# Mutating a nanobody against a VOC domain-containing protein

The target was a VOC domain-containing protein: MGITIHSSFLPHEDPDASLAFYRDVLGFEVRNDVGSGRMRWITVGPPEQPGTSVVLDPPAADPGVTDEEHRTITEMMAKGTYAMLLLATDDLDATFERLRLADADIVQEPAEQPYGVRDCAVRDPAGNLIRVQQRR

The starting nanobody, numbered sequentially along its chain, was: QVQLVESGGGMVQPGGSLRLSCAASGFTFSDYVMSWVRRAPGKGPEWVSTINHNGSIIDYADSVKGRFTISRDNAKNTLYLQMNSLKPEDTALYYCAKIDSRYGIPIEYWGQGTQVTVSS

Folding the sequences together gives this model.
């Protein structure tokens, strides 16, 4: 089967803050940046995965989303119950130290987990849960 | 086929006003985020303002806040930019842009532009 993951989407609330997190803290490269203000689509991804991207997008862009649904989505983002991304790194302790020094919103410090990995977790500026696991 | 036709540009003195229009066809206008982009002589494109599909979310570049007003009339498939208190630095070719993000990598479609010149 020749299917690969090309892109996935995570919402932003303050696109400049989200861009700074992914580019400056996580070290992702910026591959596209379209739109302005809150209606902005920023494509980022790890340099070592040029074929796979994350698009930071506005939650209200789909015309099928009502103003009430947009408000609900914003509330869930603020609670941290809306979206997540699972990342892997060769050096979890170094990655966590970068996150800590950048004053990331720490959810969980590095720990061994019952599901067999060592990981940590933070929230990005939009409240997305970013889980980072140690690659074996 | 997507068509965006801008109009309403011209020459004005500093402090003057212009209203730009963008006639859209070839797509369901009310489904899309629209924006105004400008290109000043010797510079790359600069985003001016963006409006979502129903007008509930509107943003402006800091350089135009309080002076420019974006609006849309979905019944007439028309995007507008009211420009007040114009300054020489607003001189540029102004483009209407459609942002298509529903099916993958975001793509912008631009019109041909309308020239705005502000000089004393």
């Amino acid at each position: 089967m020749g299917i690969t993951i090309h892109s996935s989407f995570l919402p932003h609330e303050d696109p400049d803050a989200s861009l700074a997190f992914y580019r400056d803290v996580l070290g992702f490269e910026v591959r596209n940046d379209v739109g302005s203000g809150r209606m902005r689509w920023i494509t980022v991804g790890p340099p070592e995965q040029p074929g796979t991207s994350v698009v930071l997008d506005p939650p209200a862009a789909d015309p099928g989303v009502t103003d009430e649904e947009h408000r609900t989505i914003t509330e869930m983002m603020a609670k941290g119950t809306y979206a997540m991304l699972l990342l892997a790194t060769d050096d979890l302790d170094a990655t966590f130290e970068r996150l800590r020094l950048a004053d990331a919103d720490i959810v969980q410090e590095p720990a061994e987990q019952p599901y067999g990995v060592r990981d940590c977790a933070v929230r990005d500026p939009a409240g997305n849960l970013i889980r980072v696991q140690q690659r074996r | 086929q997507v068509q965006l036709v801008e109009s309403g540009g011209g020459m004005v003195q500093p402090g003057g006003s212009l209203r730009l229009s963008c006639a859209a066809s070839g797509f369901t206008f009310s489904d899309y985020v629209m924006s105004w982009v400008r290109r000043a002589p010797g510079k790359g494109p600069e985003w001016v303002s963006t409006i979502n599909h129903n007008g509930s979310i509107i943003d402006y570049a800091d350089s135009v806040k309080g002076r420019f007003t974006i609006s849309r009339d979905n019944a007439k498939n028309t995007l507008y930019l009211q420009m007040n208190s114009l300054k020489p630095e607003d001189t540029a070719l102004y483009y209407c842009a459609k942002i298509d993000s529903r099916y993958g990598i975001p793509i912008e479609y631009w019109g041909q532009g309308t020239q705005v010149t502000v000089s004393s």

All structures and binding effects here are model predictions, and experiments might show something different.

## Ser30→Phe, Ile58→Met and Asp59→Trp

This candidate ranked far below the starting design and had no reliable pose. Originally, Asp59 in CDR2 formed a salt bridge with target Arg38 and hydrogen-bonded to its backbone. Tryptophan lacks the necessary charge, a plausible cause, although the changes at neighbouring position 58 and peripheral CDR1 position 30 may have contributed.

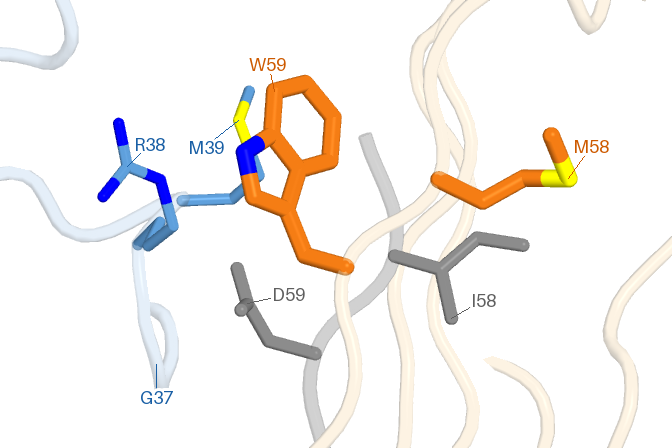
Asp59→Trp and Ile58→Met beside target Gly37, Arg38 and Met39, with old side chains gray, new ones orange and target residues blue. These views use one predicted model apiece and draw its polar contacts as dashes; the text goes by what most predictions agree on, which may be fewer bonds.

## Ser56→Glu, Asp59→Asn and Ile99→Thr

Predicted binding was far worse, and the nanobody could not be placed with confidence. Asparagine preserved the shape of Asp59 but removed its charge, while threonine shrank the CDR3 side chain that had rested on target Trp41. Either loss could have mattered.

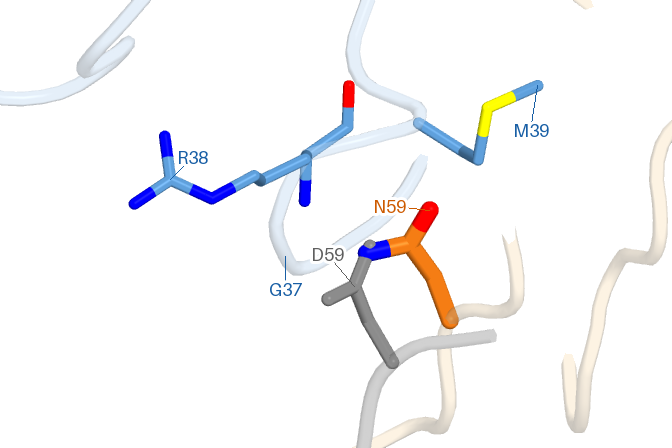
Asp59→Asn beside target Gly37, Arg38 and Met39.

## Ser101→Ala and Ile105→Glu

This CDR3 pair was predicted to bind better, and the candidate became the incumbent. Ala101 stayed against target Trp41 without serine's hydrogen bond. Glu105 kept isoleucine's contact with target His6 and added a hydrogen bond, while the binder's Pro106 backbone gained one to target Asn32. The new polar contacts probably outweighed the loss.

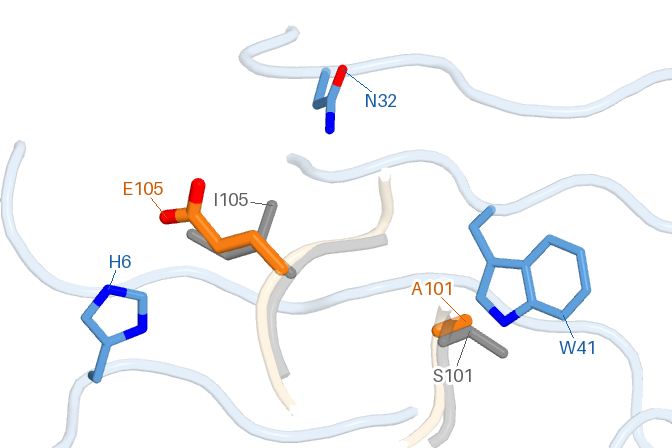
Ile105→Glu and Ser101→Ala with target His6, Asn32 and Trp41.

## Thr50→His, Ile57→Leu and Ile99→Phe

The candidate scored far below the incumbent, with no dependable pose. In CDR2, Thr50 and Ile57 had touched target Met39, while Ile99 lay against target Gly35 and Trp41. Rings at positions 50 and 99 may have crowded this patch.

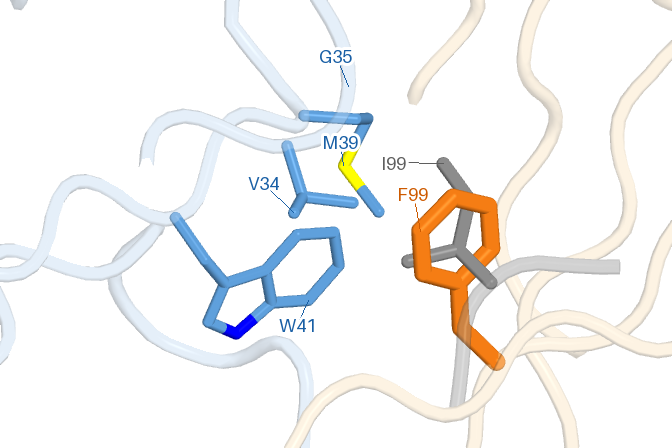
Ile99→Phe among target Val34, Gly35, Met39 and Trp41.

## His53→Arg and Asp59→Gln

By the model, these CDR2 mutations made binding far less likely, leaving the pose uncertain. His53 had leaned on target Pro63, which may suit a ring better than a flexible arginine. Glutamine also removed the charge that had paired with target Arg38.

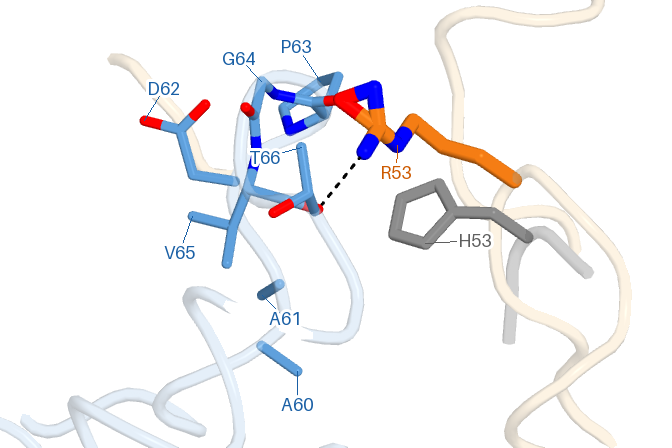
His53→Arg beside the target loop from Ala60 to Thr66.

## Ser56→Tyr, Ile57→Asp and Ile99→Tyr

This combination ranked far lower. Each new side chain found a target partner: Tyr56 touched Asp67, Asp57 hydrogen-bonded to His70, and Tyr99 to Ser36. However, position 57 no longer covered target Arg38 and Met39, and hydrogen bonds from binder Ile58 and Glu105 disappeared. The gains apparently did not repay those losses.

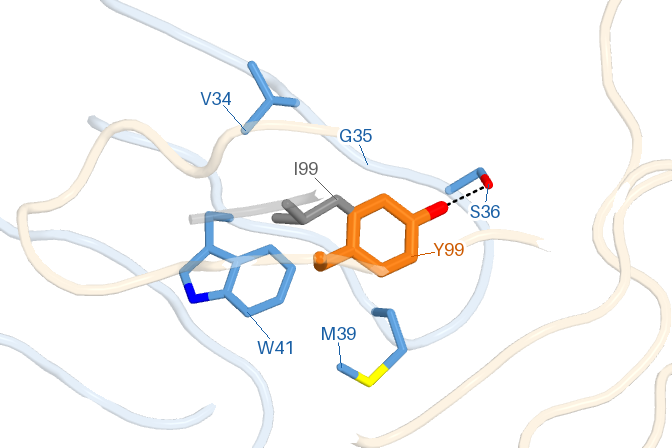
Ile99→Tyr with target Gly35, Ser36, Met39 and Trp41.

## Asp31→Ser and Ala101→Ser

Together these mutations were predicted to be harmful. Ser101 still met target Trp41, but Ser31 in CDR1 only grazed target Pro63, where aspartate had packed, and binder Arg102 lost that proline too. Looser contact with this target loop was a possible explanation.

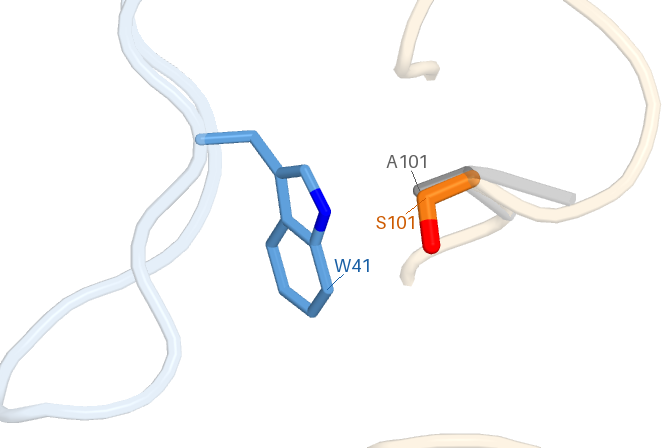
Ala101→Ser next to target Trp41.

## Asn54→Arg, Ala101→Leu and Pro106→Leu

Modelled binding was far worse, and no trustworthy pose emerged. Ala101 and Pro106 had both sat against target Trp41, so the leucines may have crowded its ring or loosened CDR3. Asn54 in CDR2 had only brushed target Asp67.

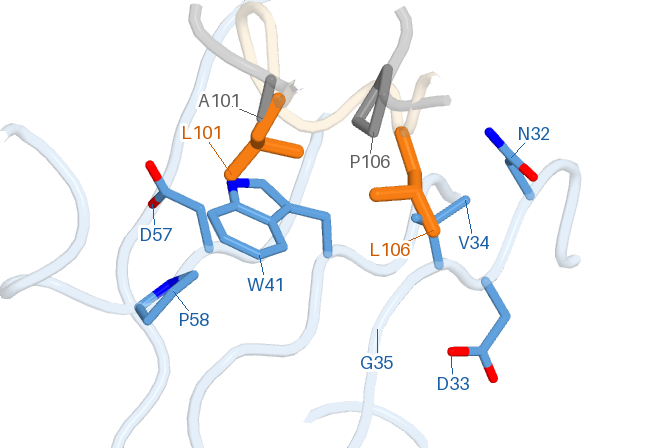
Pro106→Leu and Ala101→Leu laid onto the incumbent's pose, near target Asn32, Val34 and Trp41.

## Asp31→Ser and Gly104→Ile

The pair scored far below the incumbent. Ser31 kept contact with target Pro63 this time. In CDR3, Ile104 reached target His6 where glycine had lacked a steady partner, but Glu105 lost both its packing and its hydrogen bond there. Isoleucine may have displaced a better partner for the histidine.

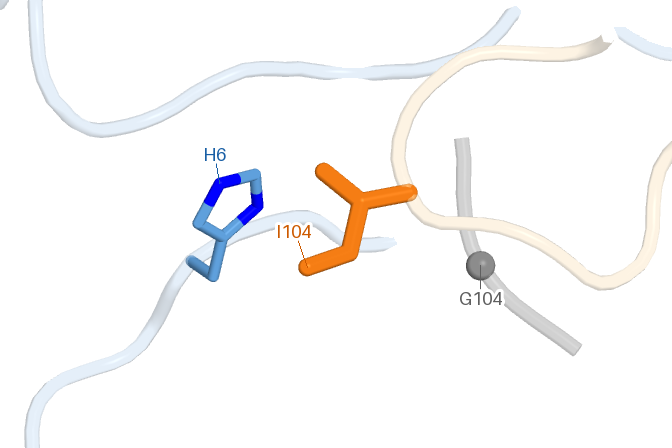
Gly104→Ile next to target His6.

## Val33→Trp, Ile57→Ala and Ile107→Leu

These mutations were predicted to be harmless but offered no clear gain, so the incumbent stayed. In a shifted pose, Trp33 in CDR1 retained valine's contacts with target Met39 and Trp41 and extended to Pro58 and Ala61. Ala57 surrendered most of isoleucine's packing, and Leu107 in CDR3 lost a marginal contact with target Val34. Gains and losses seemingly cancelled.

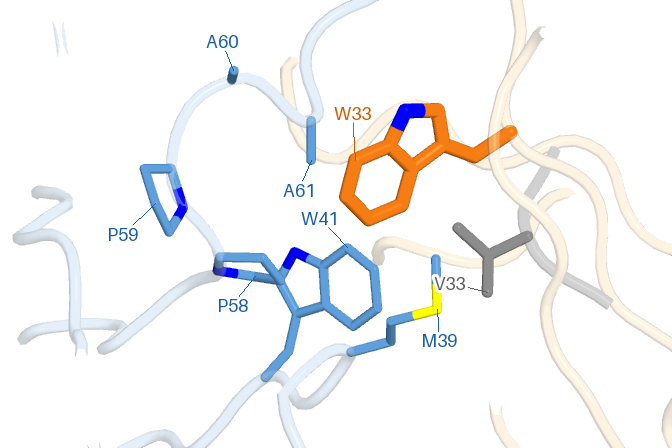
Val33→Trp with target Met39, Trp41, Pro58 and Ala61.

## Ser56→Lys and Ile57→Glu

This CDR2 candidate ranked lower. Lys56 turned a glancing contact with target Asp67 into a salt bridge, and Glu57 hydrogen-bonded to target His70 while still touching Met39. Yet position 57 left target Arg38, and binder Asp59 left target Gly37. Charged groups are costly to strip of water, so the new bonds may have yielded little.

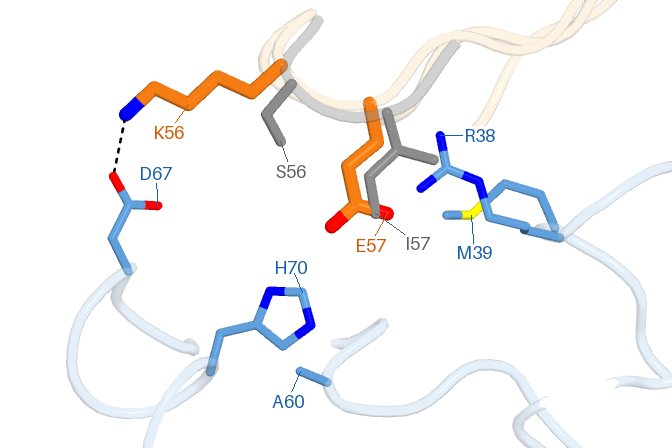
Ile57→Glu and Ser56→Lys with target Arg38, Met39, Asp67 and His70.

## Asp31→Ser, His53→Tyr and Ile57→Arg

The nanobody was predicted to bind worse. Tyr53 added hydrogen bonds to the target backbone at Asp62, Pro63 and Val65, but Ser31 scarcely reached that loop. Arg57 traded target Arg38 and Met39 for His70, and the binder's Ile58 backbone lost its bond to Arg38. Such losses may have outweighed the tyrosine's bonds.

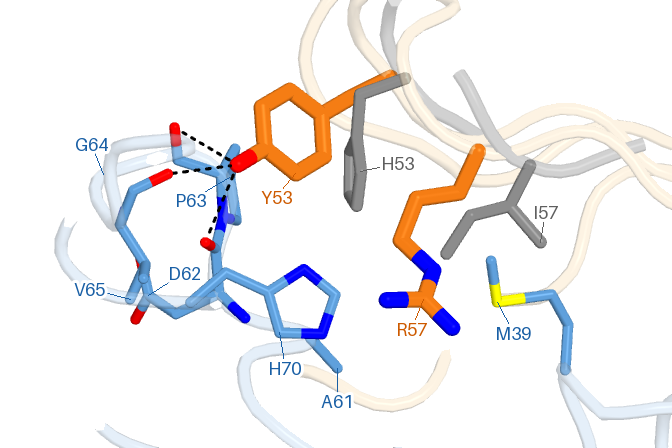
His53→Tyr and Ile57→Arg with target Met39, Asp62, Pro63, Val65 and His70.

## Ile57→Arg, Ala101→Ser and Gly104→Pro

This candidate scored above the incumbent and replaced it, carrying Glu105 forward. The pose shifted, and Pro104, unlike glycine, nestled against target Phe9, Trp41 and Val55, with a backbone hydrogen bond to Asn32. Arg57 left target Arg38, touched Met39 and His70, and bonded to the backbone of Pro59 and Ala60. Ser101 remained on target Trp41.

Proline plausibly stiffened CDR3 while filling a hydrophobic patch. Arg57 and Ser101 had each appeared in lower-ranked candidates, suggesting that proline or the combination mattered, but no mutation was tested alone.

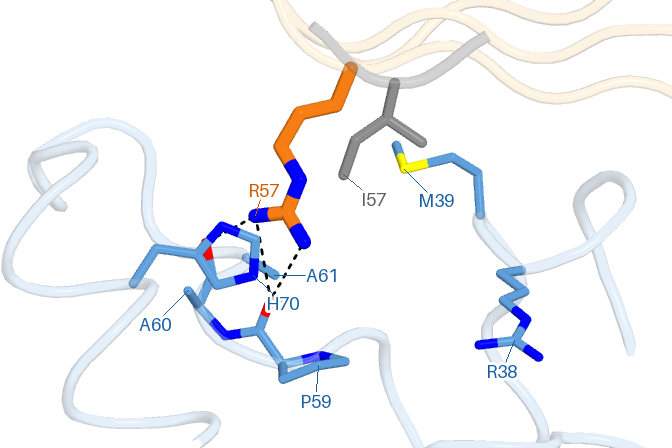
Ile57→Arg with target Met39, Pro59, Ala60 and His70.

## Pro104→Leu and Glu105→Arg

Against the new incumbent, this pair ranked far lower. Leu104 retained only a faint contact with target Phe9, and Arg105 had no stable partner. Both positions lost their backbone hydrogen bonds to target Asn32, suggesting that loop shape mattered as well as hydrophobicity.

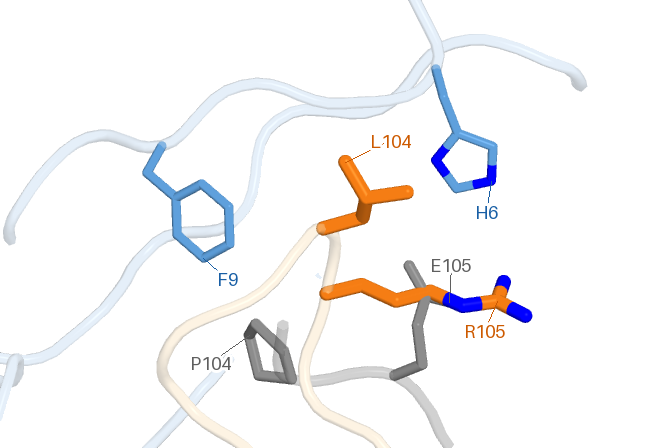
Pro104→Leu and Glu105→Arg near target His6 and Phe9, with the incumbent laid onto the new pose.

## Thr50→Arg, Arg57→Lys and Ser101→Tyr

The model found this candidate far less likely to bind and gave it no convincing placement. Thr50 had hydrogen-bonded to target Ser36, and Ser101 had adjoined target Trp41; much larger replacements probably did not fit. Lysine may also have failed to reproduce arginine's bonds to the target backbone.

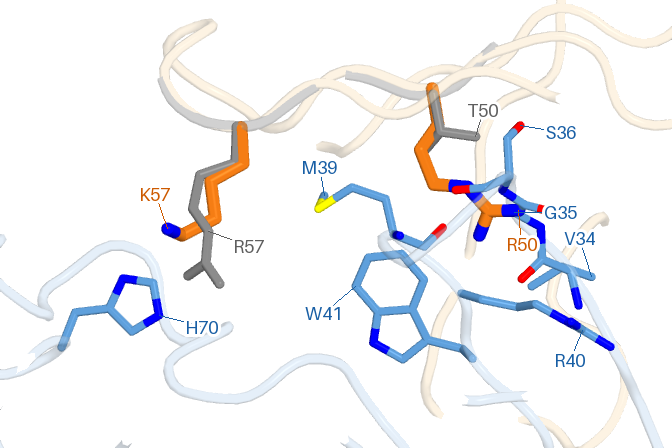
Thr50→Arg and Arg57→Lys laid onto the incumbent's pose, near target Ser36, Met39 and His70.

## Asp59→Gln, Ile99→Ala and Pro104→Ile

These mutations were predicted to be very harmful, and the pose was unresolved. Asp59 had bonded to the backbone of target Arg38, Ile99 had covered target Val34 and Trp41, and Pro104 had occupied the patch by target Phe9. Disturbing any of these could have been responsible.

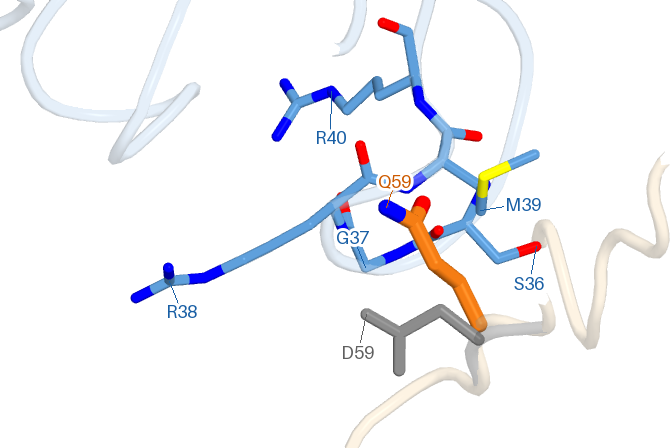
Asp59→Gln laid onto the incumbent's pose, beside target Gly37, Arg38 and Met39.

## Asp31→Ser, Ile99→Thr and Tyr103→Lys

The candidate scored far below the incumbent. Ser31 gained a backbone hydrogen bond to target Gly64, but Thr99 lost target Val34, and Lys103 in CDR3 gave up tyrosine's contact with target His6. Binder Pro104 also parted from target Phe9 and Asn32, suggesting that the disturbance spread along the loop.

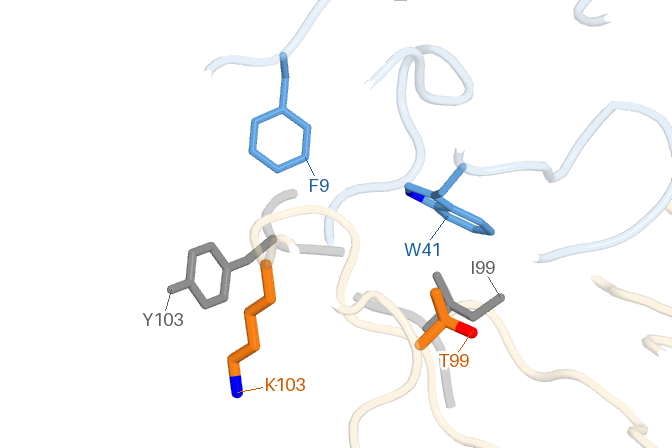
Ile99→Thr and Tyr103→Lys near target Phe9 and Trp41, with the incumbent laid onto the new pose.

## The final design and what the predictions favor

The best design carried Ile57→Arg, Gly104→Pro and Ile105→Glu, with position 101 back at serine. It ranked far above the start and had a confidently predicted interface.

Its sequence was: QVQLVESGGGMVQPGGSLRLSCAASGFTFSDYVMSWVRRAPGKGPEWVSTINHNGSRIDYADSVKGRFTISRDNAKNTLYLQMNSLKPEDTALYYCAKIDSRYPEPIEYWGQGTQVTVSS

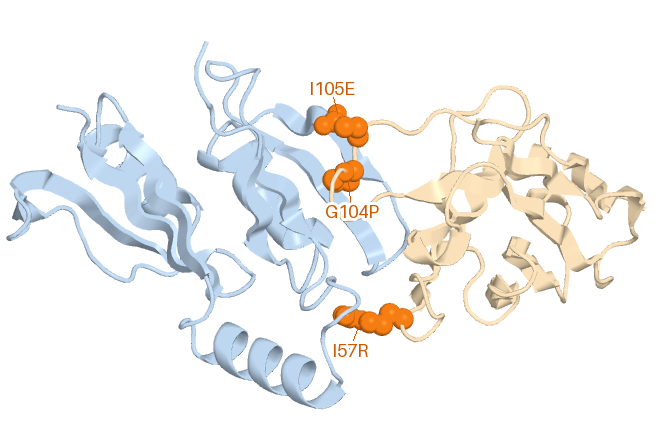
The final complex, with the target pale blue, the binder pale orange and side chains that differ from the start as orange spheres.

In CDR3, the predictions favor compact packing around target Trp41: isoleucine at 99, a small residue at 101 and proline at 104. Beside these, binder Tyr103 supplied a ring against target His6, and the backbone of Pro104 and Glu105 bonded to target Asn32. In CDR2, they favor a small hydroxyl side chain at 50 for target Ser36, arginine at 57 to reach the target backbone at Pro59 and Ala60, and aspartate at 59 for the backbone of target Arg38.

The predictions argue against replacing binder Asp59, Ile99 or Pro104, or adding bulk at 50 or 101. Every candidate that did so ranked far lower, although each carried other mutations too. New polar contacts seemed a poor trade when they came at the expense of established packing.